Tuning a minibinder against the repressor YtrA

The target is YtrA, an HTH-type transcriptional repressor from Thermotogota, or possibly one domain of it: MWLDIDMRSPVPIYDQIKRGVREEIIKGKLKEGDTLPSIREMASQIRVNPNTVARAYRELEMEGTIMARQGLGYIVVSDGEKVRDSMFDTLSEELKEPILRLKKSGISLDKLLEVIENIWKYQS

The starting design is a minibinder of 67 residues: SAEDMGYSEEEVVELARNFGEDMAYDIVVLEYEEENGLDALDPDDPEEQRRFARFEEQFDRIMREAQ

Predicted structure:
Amino acid sequence: MWLDIDMRSPVPIYDQIKRGVREEIIKGKLKEGDTLPSIREMASQIRVNPNTVARAYRELEMEGTIMARQGLGYIVVSDGEKVRDSMFDTLSEELKEPILRLKKSGISLDKLLEVIENIWKYQS
Amino acid sequence: SAEDMGYSEEEVVELARNFGEDMAYDIVVLEYEEENGLDALDPDDPEEQRRFARFEEQFDRIMREAQ
């Protein structure tokens, strides 16, 4: 299956499912109008409980990435550019707290930028 | 209630006849979440997991009896 779930990760499994679906949309492997597997089909493929998949799908629907269409299943209603932009907005907001903690500790902006540059260039 | 699917047994059978069992399951799970909130799908809450397991057992019983 195209989703990789890491049971050892501190990231909740439903968040990993959401990230995987978003990544497939960003890569263009899932396109607007495509259907996702049913809840039970996905749960079977990645070997997780159906309620975990249901939660992931519901959260993707609430953010506007997919839509439940009676008779058609869950359909992708976003595209890679919109998903990427939404992800940037969300992660940028989440970065505020740790950045402000570092600022309060006395870390210079130059030092923080150096850390960011090393992560960007040398880690995957 | 937590075990209330929001559909009668006859309606669930009709959904499965019209759309297939997997789609019928997706439809009634969506209603279960709308009735009980997103927290009803919390995989880390043992009570919610038990409620969801009873909901699934009810769905599967209905499908078996409709065969």
């Amino acid at each position: 299956m195209w989703l990789d779930i890491d049971m050892r990760s501190p990231v909740p499994i439903y968040d990993q499912i959401k990230r995987g679906v978003r990544e497939e949309i960003i890569k263009g492997k899932l396109k607007e109008g495509d259907t996702l597997p049913s809840i039970r089909e996905m749960a079977s493929q990645i070997r997780v409980n159906p309620n975990t998949v249901a939660r992931a799908y519901r959260e993707l629907e609430m953010e506007g990435t997919i839509m439940a269409r009676q008779g058609l299943g869950y359909i992708v209603v976003s595209d890679g550019e919109k998903v990427r932009d939404s992800m940037f907005d969300t992660l940028s907001e989440e970065l505020k707290e740790p950045i402000l903690r570092l600022k309060k500790s006395g870390i210079s902006l130059d030092k923080l930028l150096e850390v960011i540059e090393n992560i960007w260039k040398y880690q995957s | 209630s937590a075990e209330d699917m929001g559909y009668s047994e006859e309606e669930v059978v009709e959904l499965a006849r019209n759309f297939g069992e997997d789609m019928a399951y997706d439809i009634v799970v969506l209603e279960y979440e709308e009735e009980n909130g997103l927290d009803a799908l919390d995989p880390d809450d043992p009570e919610e997991q038990r409620r969801f397991a009873r909901f699934e057992e009810q769905f599967d019983r209905i499908m078996r009896e409709a065969q």

The binder's second helix lies against target Ser38, Ile39, Arg40 and Pro50, reaching the target loop at Gln70 and Gly71 on one side and target Arg58 on the other. From the binder's third helix, Glu56 and Asp60 form salt bridges with target Arg40. All structures and outcomes here come from computed predictions, not measured affinities. Each candidate is made from, and compared with, the current lead, initially the starting design.

Asp22→Leu/Glu56→Gln scores far below the starting design. Binder Asp22 had rested against target Ser38, while Glu56 paired with target Arg40. The candidate cannot be placed reliably, so its contacts are unknown, but neutral glutamine could not preserve that salt bridge.

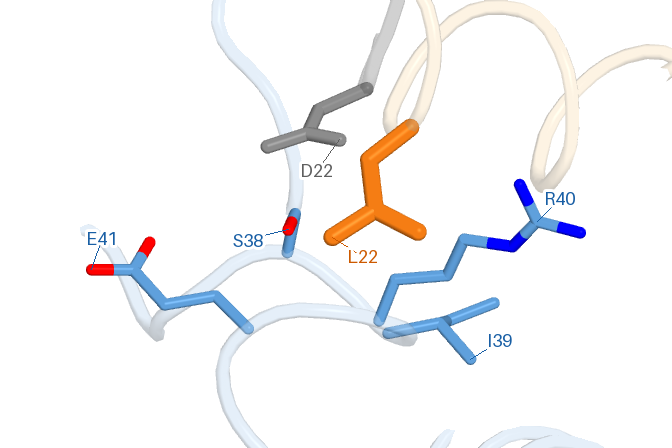
Asp22→Leu is overlaid on the earlier pose, with the old side chain gray, the new one orange, and target Ser38, Ile39, Arg40 and Glu41 blue. Only one of the repeated predictions is pictured each time, with dashes for its possible hydrogen bonds; the text counts only contacts that most of the models share.

Tyr25→Arg/Glu56→Asp is predicted to be very harmful, leaving no dependable pose. Binder Tyr25 had packed against target Ile39, Arg40 and Pro50. An arginine there may repel Arg40, while the shorter acid at binder position 56 may struggle to reach it.

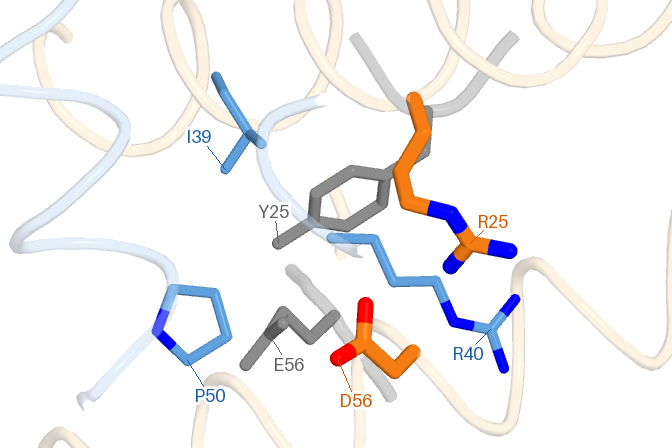
Tyr25→Arg/Glu56→Asp is shown with target Ile39, Arg40 and Pro50.

With Asp22→Ala/Asp26→Glu, the modelled interaction gets much weaker and the binder's placement becomes uncertain. Both aspartates had touched target Ser38, and Asp26 also hydrogen-bonded to the backbone of target Ile39. Such bonds need precise geometry, which glutamate's extra carbon may upset.

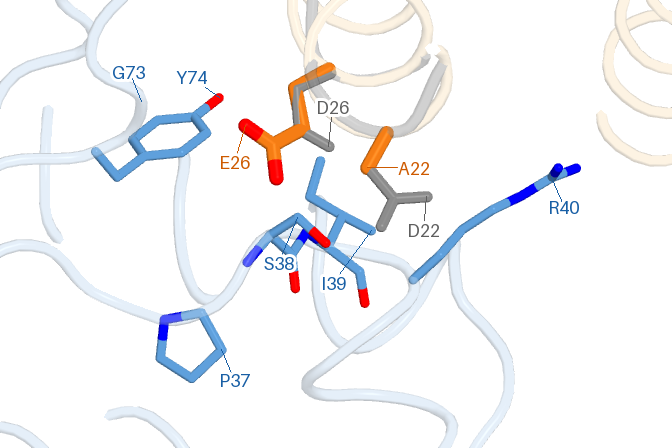
Asp22→Ala/Asp26→Glu is overlaid on the earlier pose near target Ser38, Ile39, Arg40 and Tyr74.

Met23→Glu/Glu33→Ile is predicted to boost binding greatly and becomes the current lead. Where binder Met23 lay against target Gly71, Leu72 and Gly73, Glu23 hydrogen-bonds to the Gly71 backbone. Binder Ile33 keeps contact with target Arg58, while the salt bridge passes to neighbouring binder Glu34. The design thus seems to gain a polar anchor without giving up a charge pair, though neither mutation is tested alone.

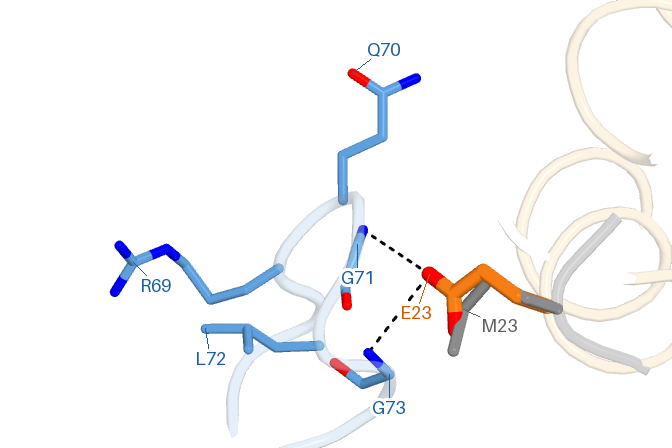
Met23→Glu is shown beside target Arg69 through Gly73.

Glu21→Thr/Pro43→Tyr scores below the current lead. Binder position 21 loses a glancing contact with target Arg40. In the binder's loop, Pro43 had leaned on target Tyr14, whereas Tyr43 only grazes target Asn49 and Thr52, suggesting that the large ring finds no snug seat.

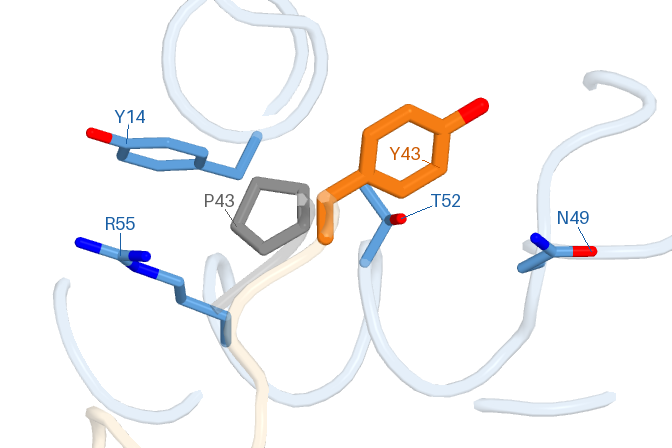
Pro43→Tyr is shown with target Tyr14, Asn49, Thr52 and Arg55.

Tyr25→Phe/Leu30→Met is expected to enhance affinity, and both mutations are carried forward. Binder Leu30 had scarcely reached the target, but the longer, flexible Met30 settles against target Ala54, Tyr57, Arg58 and Tyr74. The ring at binder position 25 stays on target Arg40 and trades Ile39 for Pro50. Fuller packing is a plausible reason for the gain.

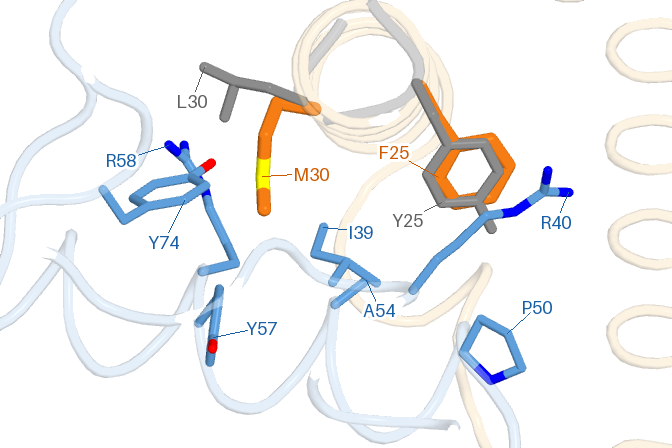
Tyr25→Phe/Leu30→Met is shown with target Arg40, Pro50, Ala54, Tyr57, Arg58 and Tyr74.

Gln49→Glu/Asp60→Ile is predicted to diminish binding. Binder position 49 keeps its hydrogen bond to target Asn51, but both Asp60's and Glu56's salt bridges to target Arg40 disappear. The arginine pairs with binder Glu21 and Asp22 instead, apparently an inadequate replacement.

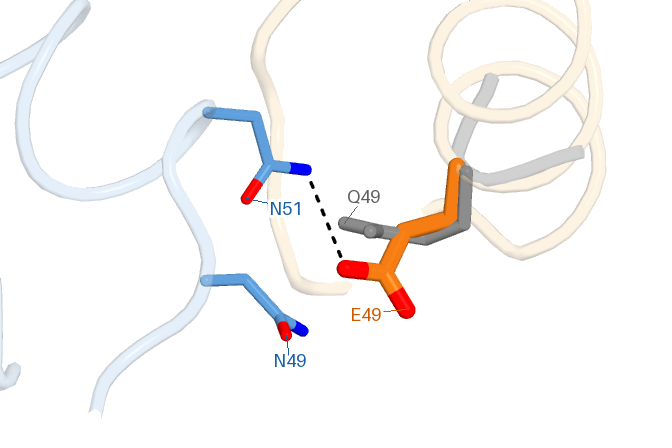
Gln49→Glu is shown with target Asn49 and Asn51.

Phe25→Leu/Phe52→Leu scores far below the current lead and yields no trustworthy pose. Both binder rings had met target Pro50, with Phe25 also on target Arg40 and Phe52 on target Asn51. Leucine is hydrophobic too, but may lack the broad, flat face that suits this patch.

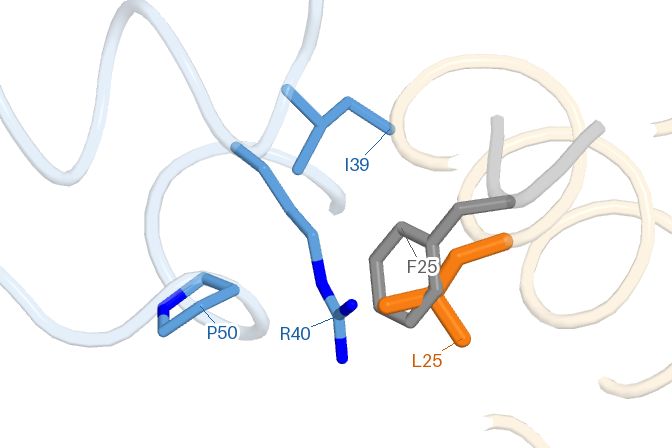
Phe25→Leu is overlaid on the earlier pose beside target Ile39, Arg40 and Pro50.

Asp22→Met/Asp60→Gly is expected to reduce affinity sharply, and the complex cannot be modelled with confidence. Replacing binder Asp22 removes a negative charge near target Glu41, which might seem useful. However, Gly60 cannot form a salt bridge with target Arg40, and glycine may also loosen the binder's third helix.

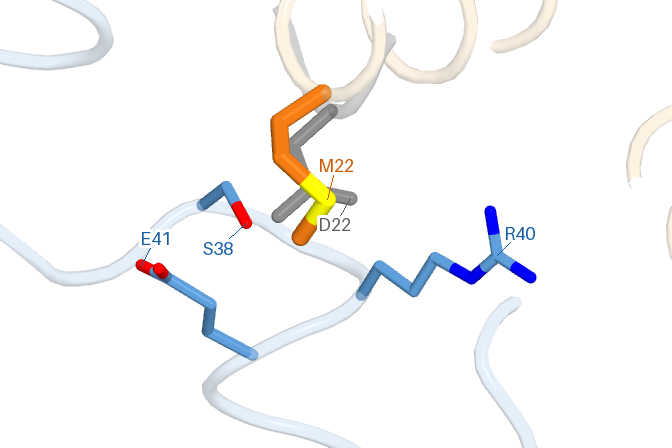
Asp22→Met is shown with target Ser38, Arg40 and Glu41.

Phe25→Trp/Asp26→Ser makes the modelled interaction far weaker, with no settled placement. Tryptophan may be too bulky for the space by target Arg40 and Pro50. Serine may be too short to replace binder Asp26, which touched target Ser38 and Tyr74 and bonded to the Ile39 backbone.

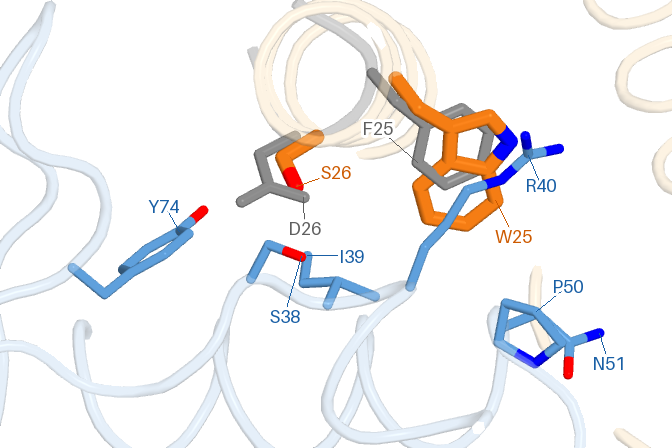
Phe25→Trp/Asp26→Ser is shown with target Ser38, Ile39, Arg40, Pro50 and Tyr74.

Phe25→Tyr/Glu35→Lys is predicted to be harmless, scoring about level with the current lead, which stays. Binder Tyr25 covers target Ile39, Arg40 and Pro50, while position 35 makes no lasting contact in either form. Since both rings seem acceptable, the earlier gain from Tyr25→Phe/Leu30→Met probably owes more to the methionine.

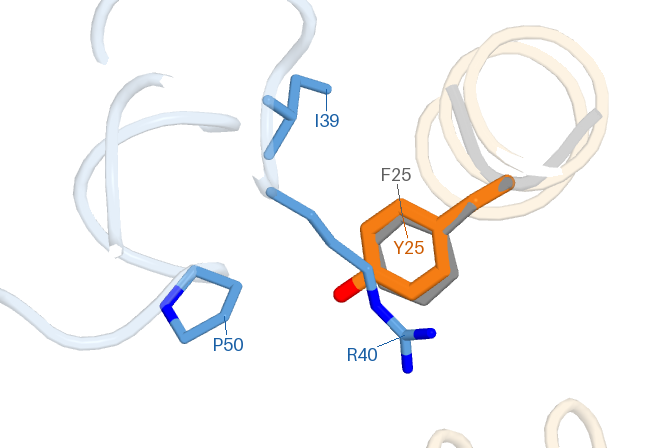
Phe25→Tyr is shown with target Ile39, Arg40 and Pro50.

Phe19→His/Asp26→Ser is predicted to be harmful. Binder His19 stays against target Gln70 and Gly71, adding a hydrogen bond to Gln70. Binder Ser26 still touches target Ile39 but loses the backbone bond, and binder Glu23 loses its own to Gly71. The new bond apparently cannot make up for these anchors.

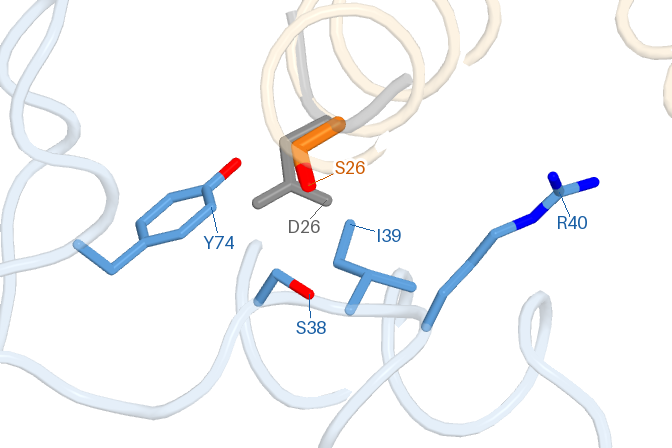
Asp26→Ser is shown with target Ser38, Ile39, Arg40 and Tyr74.

Phe19→Arg/Gln49→Arg scores below the current lead. Binder Arg19 keeps contact with target Gln70 but not Gly71, and Arg49 merely brushes target Asn49 and Asn51, where glutamine had hydrogen-bonded to Asn51. Either loss could explain the drop.

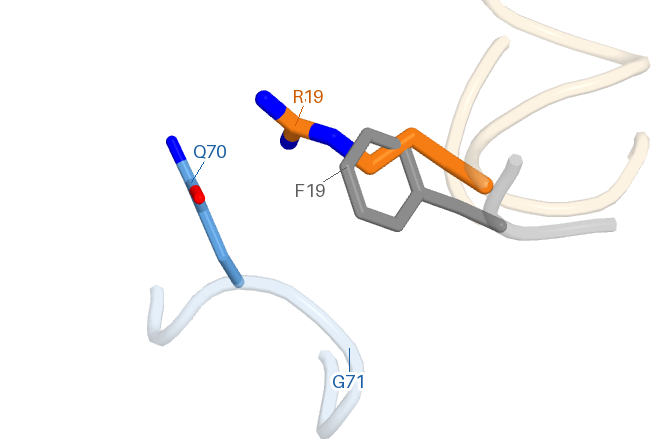
Phe19→Arg is shown with target Gln70 and Gly71.

Glu56→Ala/Asp60→Glu is predicted to diminish binding greatly. Binder Ala56 loses contact with the target, although Glu60 keeps a salt bridge to target Arg40 and binder Glu21 and Asp22 gain their own. Where the acids sit around this arginine seems to matter more than how many reach it.

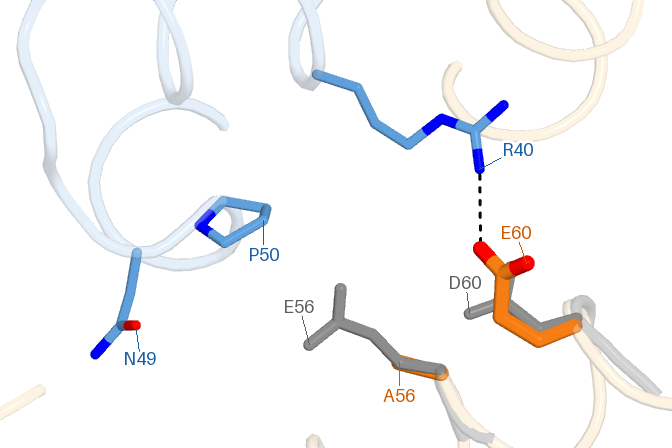
Glu56→Ala/Asp60→Glu is shown with target Arg40, Asn49 and Pro50.

For Glu23→Thr/Phe25→Trp, the modelled interaction gets much weaker and no reliable pose emerges. Threonine may fall short of the target Gly71 backbone that binder Glu23 reached, and tryptophan may again crowd target Arg40 and Pro50.

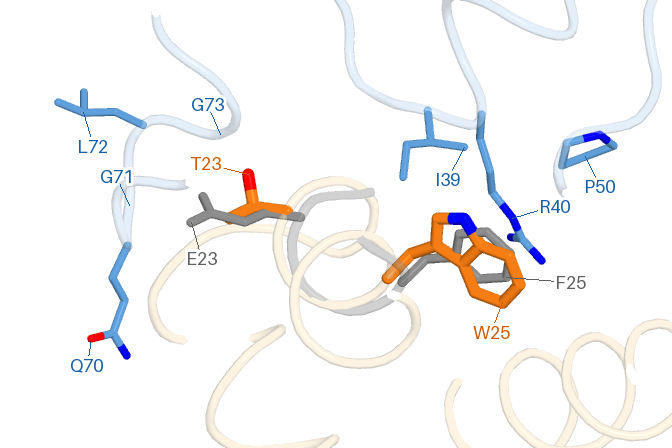
Glu23→Thr/Phe25→Trp is shown with target Arg40, Pro50, Gln70 and Gly71.

Val29→Thr/Glu56→Lys is expected to reduce affinity severely, leaving the pose unresolved. Binder Val29 had made a nonpolar contact with target Ile39, which a hydroxyl may suit less well. Lys56 reverses the charge that paired with target Arg40, probably turning attraction into repulsion.

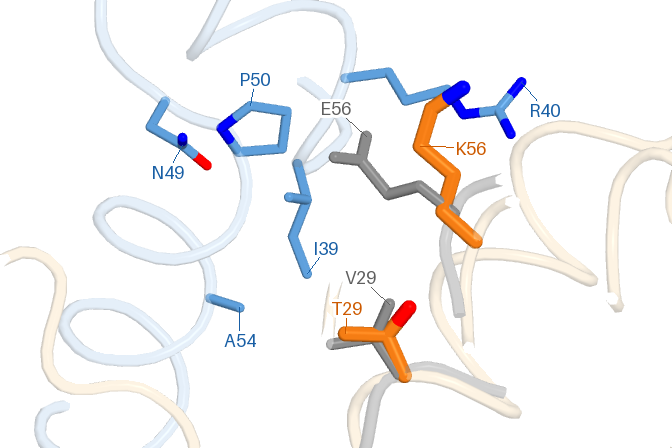
Val29→Thr/Glu56→Lys is shown with target Ile39, Arg40, Pro50 and Ala54.

Ala40→Asp/Pro43→Leu is predicted to be helpful and becomes the current lead. Binder position 43 leaves target Tyr14 to nestle against target Asn51, Thr52 and Arg55. Binder Leu41 gives up its packing on target Asn51 and Ala54 but gains a backbone hydrogen bond to Arg55, suggesting that the loop reseats itself. Binder position 40 has no stable target contact before or after, so the contacts do not reveal its contribution.

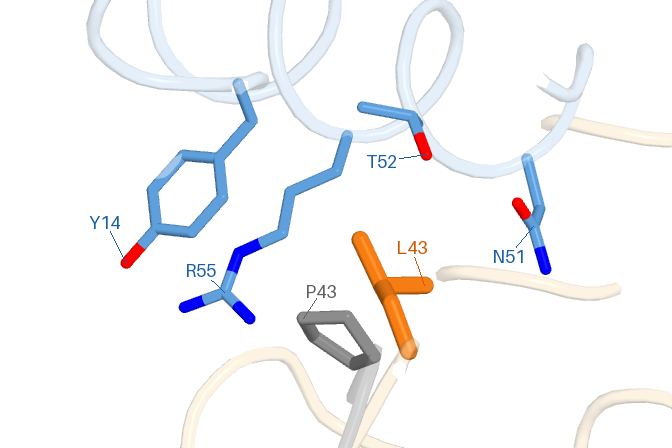
Pro43→Leu is shown with target Tyr14, Asn51, Thr52 and Arg55.

The best design overall carries Met23→Glu/Tyr25→Phe/Leu30→Met/Glu33→Ile/Ala40→Asp/Pro43→Leu. It scores far above the start, with a confidently predicted interface. Its sequence is: SAEDMGYSEEEVVELARNFGEDEAFDIVVMEYIEENGLDDLDLDDPEEQRRFARFEEQFDRIMREAQ

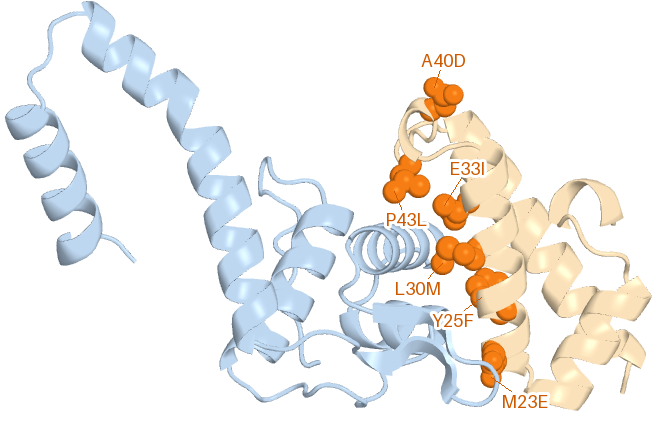
The whole final complex shows the target in pale blue and the binder in pale orange, with side chains that differ from the start as orange spheres.

Because mutations come in pairs, preferences at single positions remain inferences. The predictions favor a binder that holds target Arg40 with Glu56 and Asp60, and every candidate that alters Glu56 scores far lower. They also favor acids that reach the target's backbone, Asp26 at Ile39 and Glu23 at Gly71. Target Pro50 appears to want aromatic partners, with Phe or Tyr at binder position 25 and Phe at 52.

Along the target helix bearing Ala54, Arg55 and Arg58, the favored binder offers nonpolar Val29, Met30, Ile33 and Leu43, with Glu34 pairing with Arg58. Phe19 and Gln49 are best retained. The predictions argue against removing or resizing the binder's anchoring acids, putting Arg, Leu or Trp at position 25, or putting Tyr at position 43.